# Side-chain substitutions in a minibinder against sigma-70

The target was RNA polymerase subunit sigma-70 from Bacillales.

Target sequence: MKINEHNFIKYLQGGKENALDYVIDHYLPLIKGVVLKILGPLDINDIIKECCNDILLSIWKNAKKFNGDAADFQKWVCVIAKYKAIDYYRMVIKKKESPSLDIELTPSDSLKYESTYLEEQENIQAIISTLKPVDQKIFIMRYLLDFDTEEIAHQLQMTKSAIDNRLYHGRKKLKKDLGGMPIEKSV

Starting binder: GLSPEEQKAAERRANLQWLAYLKGVLAKLKEQLAYQERLDRENEAELKKGNKAAYRPFWRAFILISAIKRKIRYLQIYIAITKGKL

Backbone model:
């Protein structure tokens, strides 16, 4: 499979690992540059690696939502990188100002693990408390298990149109209650 | 339709089938995680030996491990809460 500037986005949206290799080769240096500009002054090397990983994970998980060419993709990557790096910066600064917080200020797997775990619990609780049971299944299948809407429709014996409608309205309900997508950031 | 008892039984069967399906998915994700973690250790060892060709495979495995771990954690939380409803 030949991945190039003109096709990598389509293959990335299709979940092809060779497309992820392309993103690492061509965009990780840009990502590192953005992250270092924001987090470099903190002089915490492990946090740089963790932030870059979260950025790449977000690109991987949200590629299907992207629309545009490679130049648009670069801008989109920069936006993701900035938001993630700023979030990491705020986490470190907040911890310094409030050292009684549960989370260690040193960059570690436990800092990322505890923050991610609390977010994951809140996202799942929001889905369960906000959405009807059938919509919970649809959201789990779509966003956690990576089924497309045709696969969900087949599994639940519903039409693709019904799945699309329920996803649309469910996203609106969750945005209103939580200010964002519960399982992954929407862009 | 169904009587109230028959409807309750059908709903319980459907919920148990859904949980069983999700537990199967969880088992497959744990297998995939173990595989990727082995590759990660191998790539890290090559980087420590100075083999710069392991740079791309290392980052690739690192990203995939994070994606799989995130799926496992979300699925475990959902299964635990859903099981408590039964």
């Amino acid at each position: 499979m030949k991945i190039n500037e003109h096709n990598f986005i389509k293959y990335l949206q299709g979940g092809k690992e060779n497309a992820l290799d392309y993103v690492i080769d061509h965009y990780l240096p840009l990502i590192k540059g953005v992250v270092l500009k924001i987090l470099g002054p903190l002089d915490i090397n492990d946090i740089i690696k963790e932030c870059c990983n979260d950025i790449l994970l977000s690109i991987w998980k949200n590629a299907k939502k992207f629309n545009g060419d490679a130049a648009d993709f670069q801008k989109w990557v920069c936006v993701i990188a900035k938001y993630k790096a700023i979030d990491y910066y705020r986490m470190v600064i907040k911890k310094k100002e409030s050292p009684s917080l549960d989370i260690e200020l040193t960059p570690s797997d436990s800092l990322k693990y505890e923050s991610t775990y609390l977010e994951e619990q809140e996202n799942i609780q929001a889905i369960i408390s906000t959405l009807k049971p059938v919509d919970q299944k649809i959201f789990i299948m779509r966003y956690l298990l990576d089924f497309d809407t045709e696969e969900i429709a087949h599994q639940l014996q519903m039409t693709k149109s019904a799945i699309d409608n329920r996803l649309y309205h469910g996203r609106k309900k969750l945005k209103k209650d939580l200010g964002g997508m519960p399982i992954e950031k929407s862009v | 339709g169904l009587s109230p008892e028959e409807q309750k039984a059908a709903e319980r069967r459907a919920n148990l089938q859904w949980l069983a399906y999700l537990k199967g998915v969880l088992a497959k994700l744990k297998e995939q995680l173990a595989y990727q973690e082995r590759l990660d250790r191998e790539n890290e060892a090559e980087l420590k030996k100075g083999n710069k060709a392991a740079y791309r495979p290392f980052w690739r495995a690192f990203i995939l491990i994070s994606a799989i771990k995130r799926k496992i954690r979300y699925l475990q939380i959902y299964i635990a809460i859903t099981k408590g409803k039964l």

All structures and outcomes here were predicted computationally, and none was checked by experiment.

## Along the binder's second helix

The first mutant changed binder isoleucine 63 to alanine and tyrosine 74 to asparagine. Ile63 had rested against target Leu20, Ile24 and Leu56, while Tyr74 lay against residues including Ile124 and Leu144 and hydrogen-bonded to Asn123. In the prediction, this variant looked like a worse binder than the starting design, which stayed the current lead. It could not be placed reliably, perhaps because both substitutions removed hydrophobic surface.

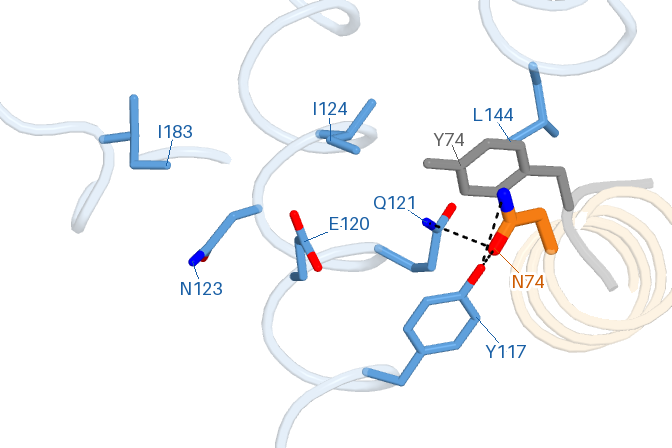
Tyrosine 74 to asparagine near target Asn123, Ile124 and Leu144, with the old side chain gray, the new one orange and target residues blue. Only one of the repeated predictions is pictured each time, with dashes for its possible hydrogen bonds; the discussion ignores those that don't recur across predictions.

Next came arginine 56 to tyrosine with arginine 60 to histidine. Arg56 had formed a salt bridge with target Asp25, and Arg60 with Glu17 and Asp21. The pair produced far weaker predicted binding. No dependable pose emerged, but this acidic patch probably needed positive partners.

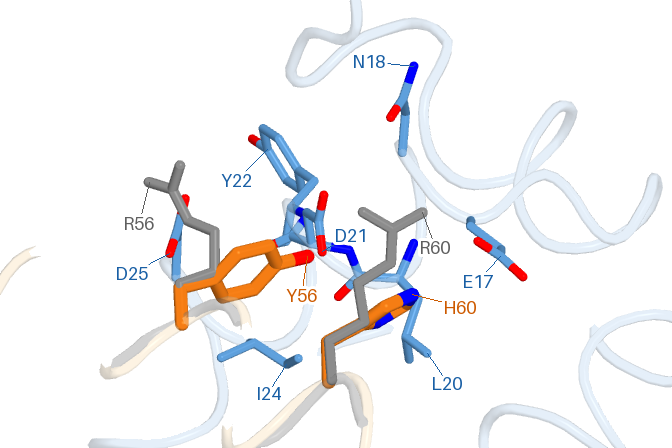
Arginine 56 to tyrosine and arginine 60 to histidine, overlaid on the earlier pose by target Glu17, Asp21 and Asp25.

Arginine 70 to tyrosine was paired with lysine 71 to methionine. Both original residues sat near target Lys61; Arg70 hydrogen-bonded to the backbone of target Ile183, and Lys71 touched Leu144 and paired with Asp146. The change seemed to hurt modelled binding badly. The binder's position was uncertain, though losing those polar interactions may have outweighed any relief of repulsion from Lys61.

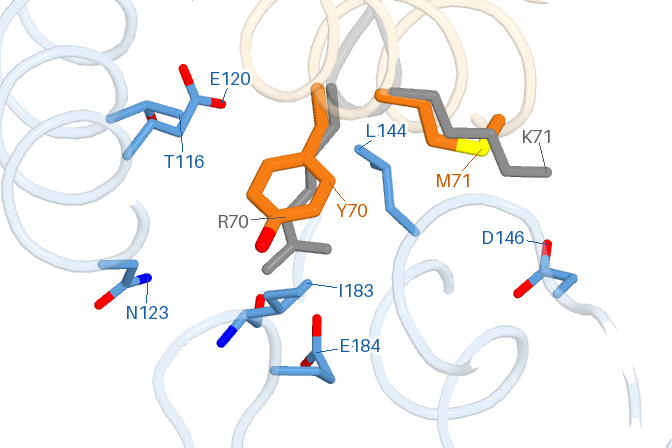
Arginine 70 to tyrosine and lysine 71 to methionine, overlaid on the earlier pose by target Leu144, Asp146 and Ile183.

## Around target residues 128 to 146

On the binder's first helix, tryptophan 18 to tyrosine replaced a ring lying against target Lys137, Ile140 and Met141. This variant was predicted to be a far worse binder than the current lead. It had no trustworthy pose; presumably the smaller, more polar phenol could not cover the patch as the indole had.

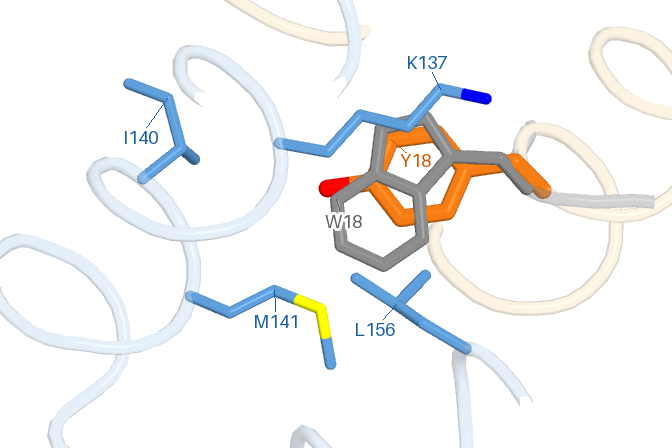
Tryptophan 18 to tyrosine beside target Lys137, Ile140 and Met141.

Isoleucine 81 to glutamate altered a residue late in the second helix that touched target Ile128. The computed result was weaker binding. The new contacts were unresolved, but a carboxylate would likely be costly beside that hydrophobic side chain.

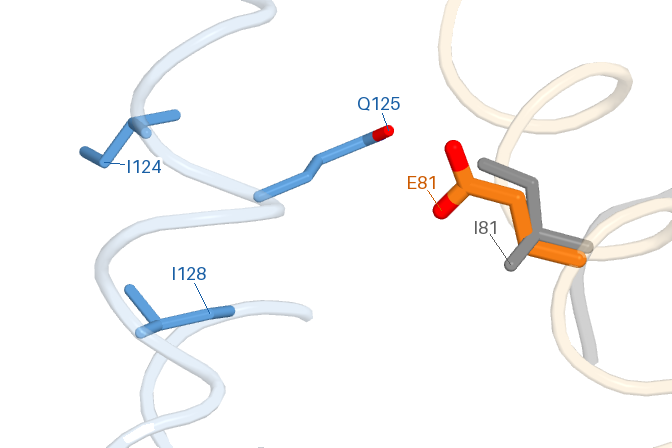
Isoleucine 81 to glutamate beside target Ile124, Gln125 and Ile128.

Lysine 71 to tryptophan, made alone, replaced the residue that leaned on target Leu144 and paired with Asp146. It appeared to hurt predicted binding severely, leaving no reliable placement. The lost salt bridge was a plausible cause, since the earlier methionine mutant also lacked that charge.

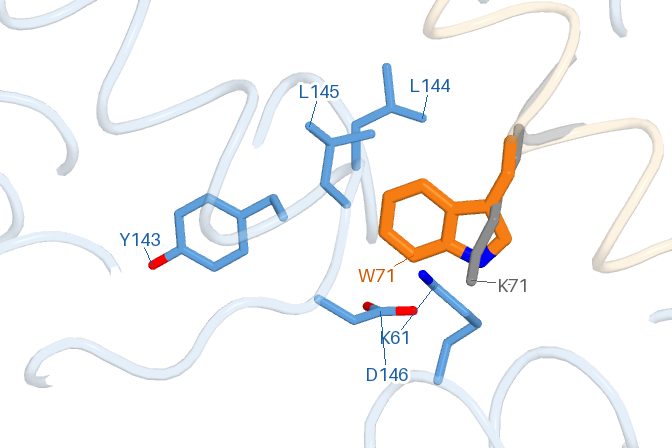
Lysine 71 to tryptophan, overlaid on the earlier pose by target Lys61, Leu144 and Asp146.

## The hydrophobic patch around target Leu56

Another mutant combined tyrosine 21 to glutamine with isoleucine 63 to valine. Tyr21 had only grazed target Leu145 and Phe147, whereas Ile63 sat against Leu20, Ile24 and Leu56. The variant looked like a better binder in the model and became the current lead, carrying both substitutions forward.

Gln21 just brushed target Gln155. Val63 kept target Leu20 and Leu56, exchanged Ile24 for Leu57 and made a backbone hydrogen bond to Asn53. Binder Tyr55 and Leu64 also reached target Leu28 and Trp60, respectively. The smaller valine may have let the helix settle, although neither substitution was tested alone.

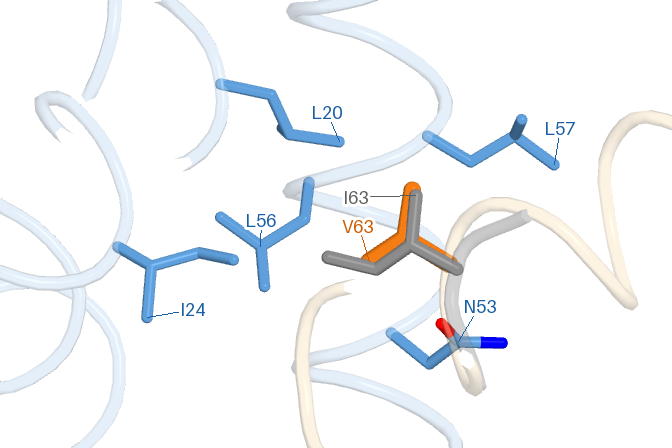
Isoleucine 63 to valine among target Leu20, Ile24, Asn53, Leu56 and Leu57.

Arginine 56 to tyrosine was then joined by tryptophan 59 to glutamate. Arg56 had paired with target Asp25, and Trp59 had nestled among residues including Ile24, Leu28, Cys52 and Leu56. Together they gave much weaker predicted binding and no settled pose. Losing a salt bridge while putting charge into a largely nonpolar site could explain that.

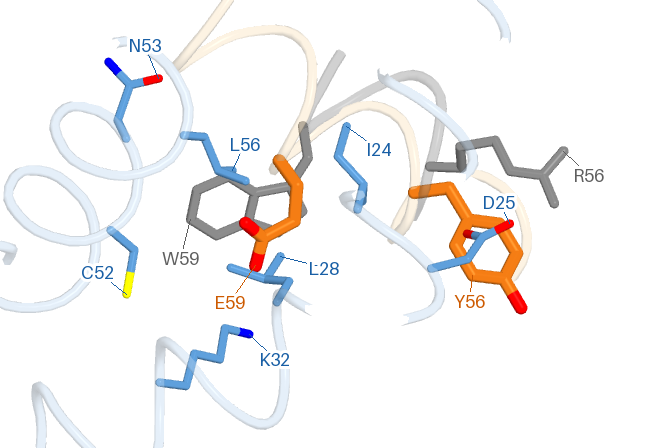
Tryptophan 59 to glutamate and arginine 56 to tyrosine, overlaid on the earlier pose by target Asp25, Leu28 and Leu56.

Tryptophan 59 to glutamate was also tried with valine 63 to serine, replacing neighbours on one helical face that both touched target Leu56. This change seemed to do great harm to computed binding. The geometry was uncertain, but polar side chains probably suited the patch poorly.

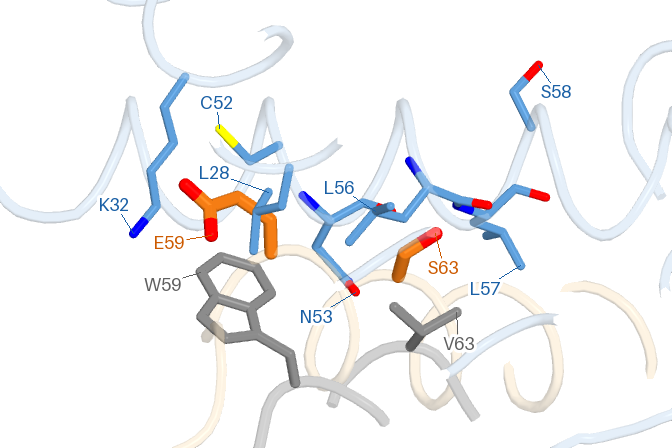
Tryptophan 59 to glutamate and valine 63 to serine, overlaid on the earlier pose by target Leu28, Cys52 and Leu56.

## The first helix and its neighbours

Aspartate 40 to tyrosine changed a binder position with no consistent target contact. The variant looked like a better binder in the prediction and took over as the current lead. Tyr40 hydrogen-bonded to target Lys49, and farther away binder Leu75 gained contact with target Leu144 and Leu145. Tyrosine's longer reach may have bridged a gap that aspartate could not.

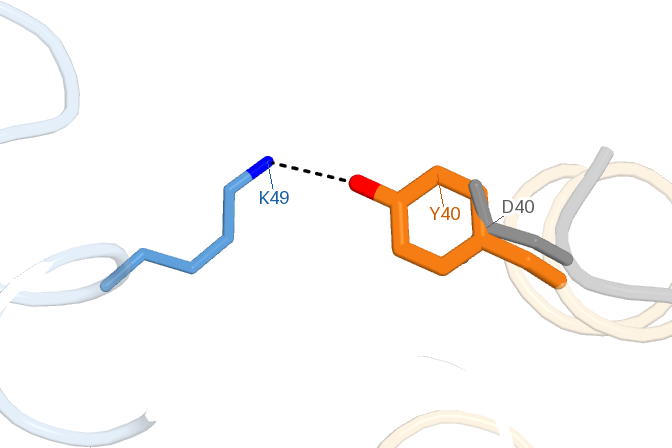
Aspartate 40 to tyrosine beside target Lys49.

Glutamine 21 to phenylalanine came with lysine 69 to leucine. In the current lead, Gln21 hydrogen-bonded to target Gln155, while Lys69 had no regular partner on the target. The pair produced tighter predicted binding, and both were kept in the new lead.

Phe21 lay against target Met141, Phe147 and Gln155, and Leu69 stayed off the interface. Target Glu120 also switched its salt bridge from binder Arg73 to Arg70. A nonpolar ring plausibly suited the methionine and phenylalanine, but leucine might have contributed by stabilising the binder's helix.

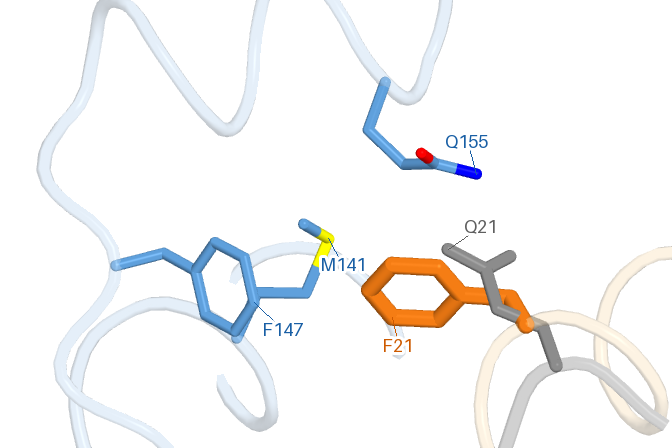
Glutamine 21 to phenylalanine beside target Met141, Phe147 and Gln155.

Tryptophan 18 to aspartate was combined with tyrosine 78 to asparagine. Both rings had touched target Ile140, with Trp18 also covering Lys137 and Met141, and Tyr78 covering Gln125 and Leu144. The change appeared to hurt modelled binding greatly. Asp18 formed a salt bridge with target Lys137, but Asn78 scarcely reached Gln125, and binder Phe21 lost target Phe147 and Gln155. The new ion pair apparently could not replace the aromatic packing.

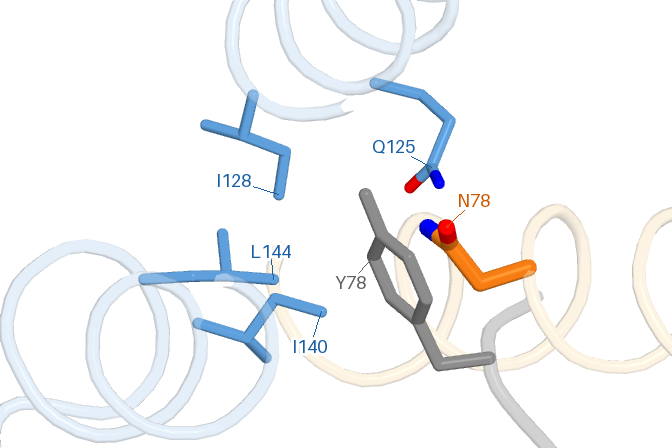
Tyrosine 78 to asparagine near target Gln125, Ile140 and Leu144.

## The face opposite target Asp25 and Asn53

The next mutant carried arginine 56 to tyrosine and valine 63 to threonine. Arg56 had contacted target Asp21, Ile24 and Asp25, and Val63 had rested on Leu20 and Leu56. It was predicted to be a worse binder than the current lead. Neither new residue held a stable contact, while binder Tyr40, Phe62 and Ile65 met target Pro107. That suggested the binder had shifted once the charge was removed and a hydroxyl introduced.

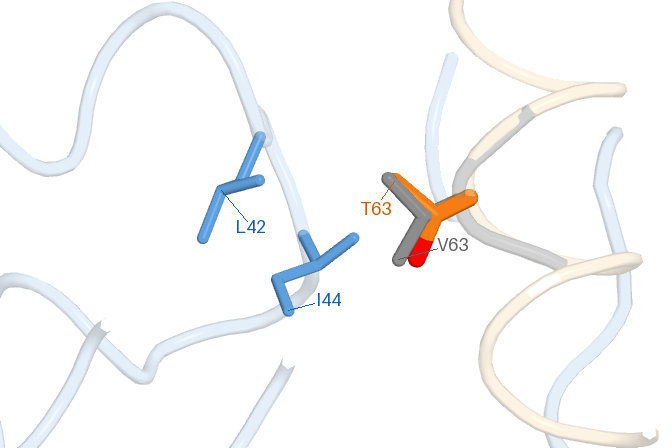
Valine 63 to threonine, with the old binder overlaid on the new pose near target Leu42 and Ile44.

Tryptophan 59 to alanine was paired with alanine 67 to isoleucine. Trp59 had spread across the site around target Leu28 and Cys52, whereas Ala67 only skimmed Leu57 and Trp60. The result was weaker computed binding. Ile67 did pack against target Trp60, but Ala59 made only glancing contact with Asn53 and Leu56. The added bulk probably could not repay the loss of the indole.

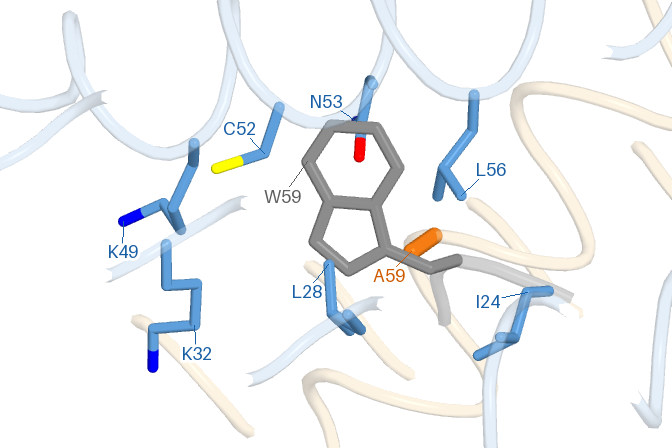
Tryptophan 59 to alanine among target Ile24, Leu28, Cys52 and Leu56.

## Around target Glu120

Arginine 73 to leucine came with tyrosine 78 to isoleucine. Arg73 had lightly touched target Tyr117 and Gln121, and Tyr78 had lain against Gln125, Ile140 and Leu144. The change seemed to do essentially nothing to predicted binding and was not kept. Leu73 met target Thr116 and Tyr117, while Ile78 met Ile124 and Ile140, so the new hydrophobic contacts may have balanced those lost.

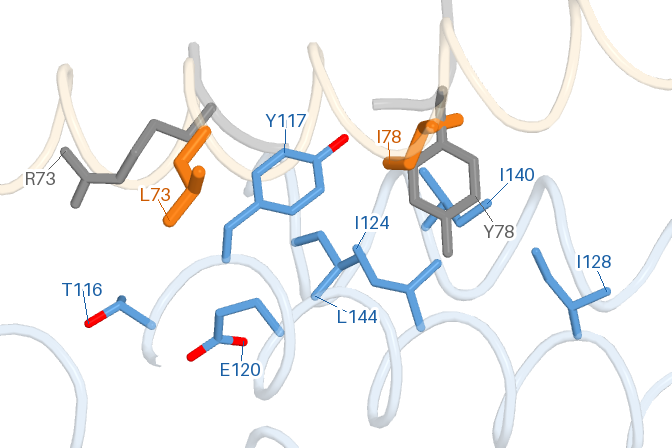
Tyrosine 78 to isoleucine and arginine 73 to leucine near target Thr116, Tyr117, Ile124 and Ile140.

Arginine 70 to glutamate reversed a charge that sat close to target Lys61 and paired with Glu120. In the model, this variant looked neither better nor worse than the current lead, which was retained. Glu70 formed a salt bridge with target Lys61 but lay near Glu120, apparently swapping attraction and repulsion with little net effect.

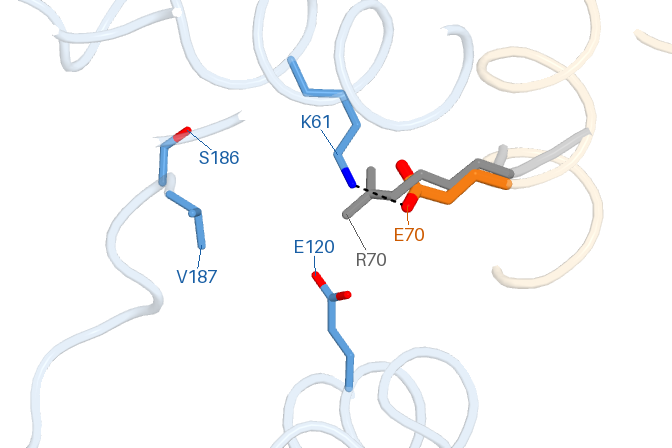
Arginine 70 to glutamate near target Lys61 and Glu120.

## The whole interface

The best design overall carried tyrosine 21 to phenylalanine, aspartate 40 to tyrosine, isoleucine 63 to valine and lysine 69 to leucine. It was predicted to bind far better than the start, with a confidently modelled interface.

Final binder: GLSPEEQKAAERRANLQWLAFLKGVLAKLKEQLAYQERLYRENEAELKKGNKAAYRPFWRAFVLISAILRKIRYLQIYIAITKGKL

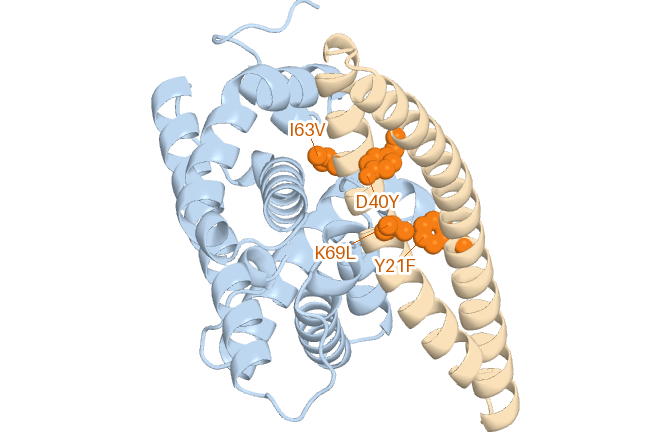
The final complex, with the target pale blue, the binder pale orange and side chains that differ from the start as orange spheres.

The predictions favored large aromatic side chains on the target's hydrophobic patches: binder Trp18 against Ile140 and Met141, Phe21 against Met141 and Phe147, and Trp59 against Leu28, Cys52 and Leu56. Hydrophobic support came from binder Val63, Tyr74, Tyr78 and Ile81, although among all these positions only 18 and 81 were tested alone. Tyrosine was also preferred to aspartate at binder position 40, even though its hydrogen bond was not among the final contacts.

The predictions also favored positive charge opposite the target's acids, with binder Arg56 and Arg60 facing Glu17, Asp21 and Asp25, and Lys71 facing Asp146. Binder position 70 accepted either charge, and positions 73 and 78 tolerated aliphatic replacements made together. What they disfavored was shrinking either tryptophan, putting polar or acidic side chains on the hydrophobic patches, and giving up the salt bridges at binder positions 56, 60 and 71.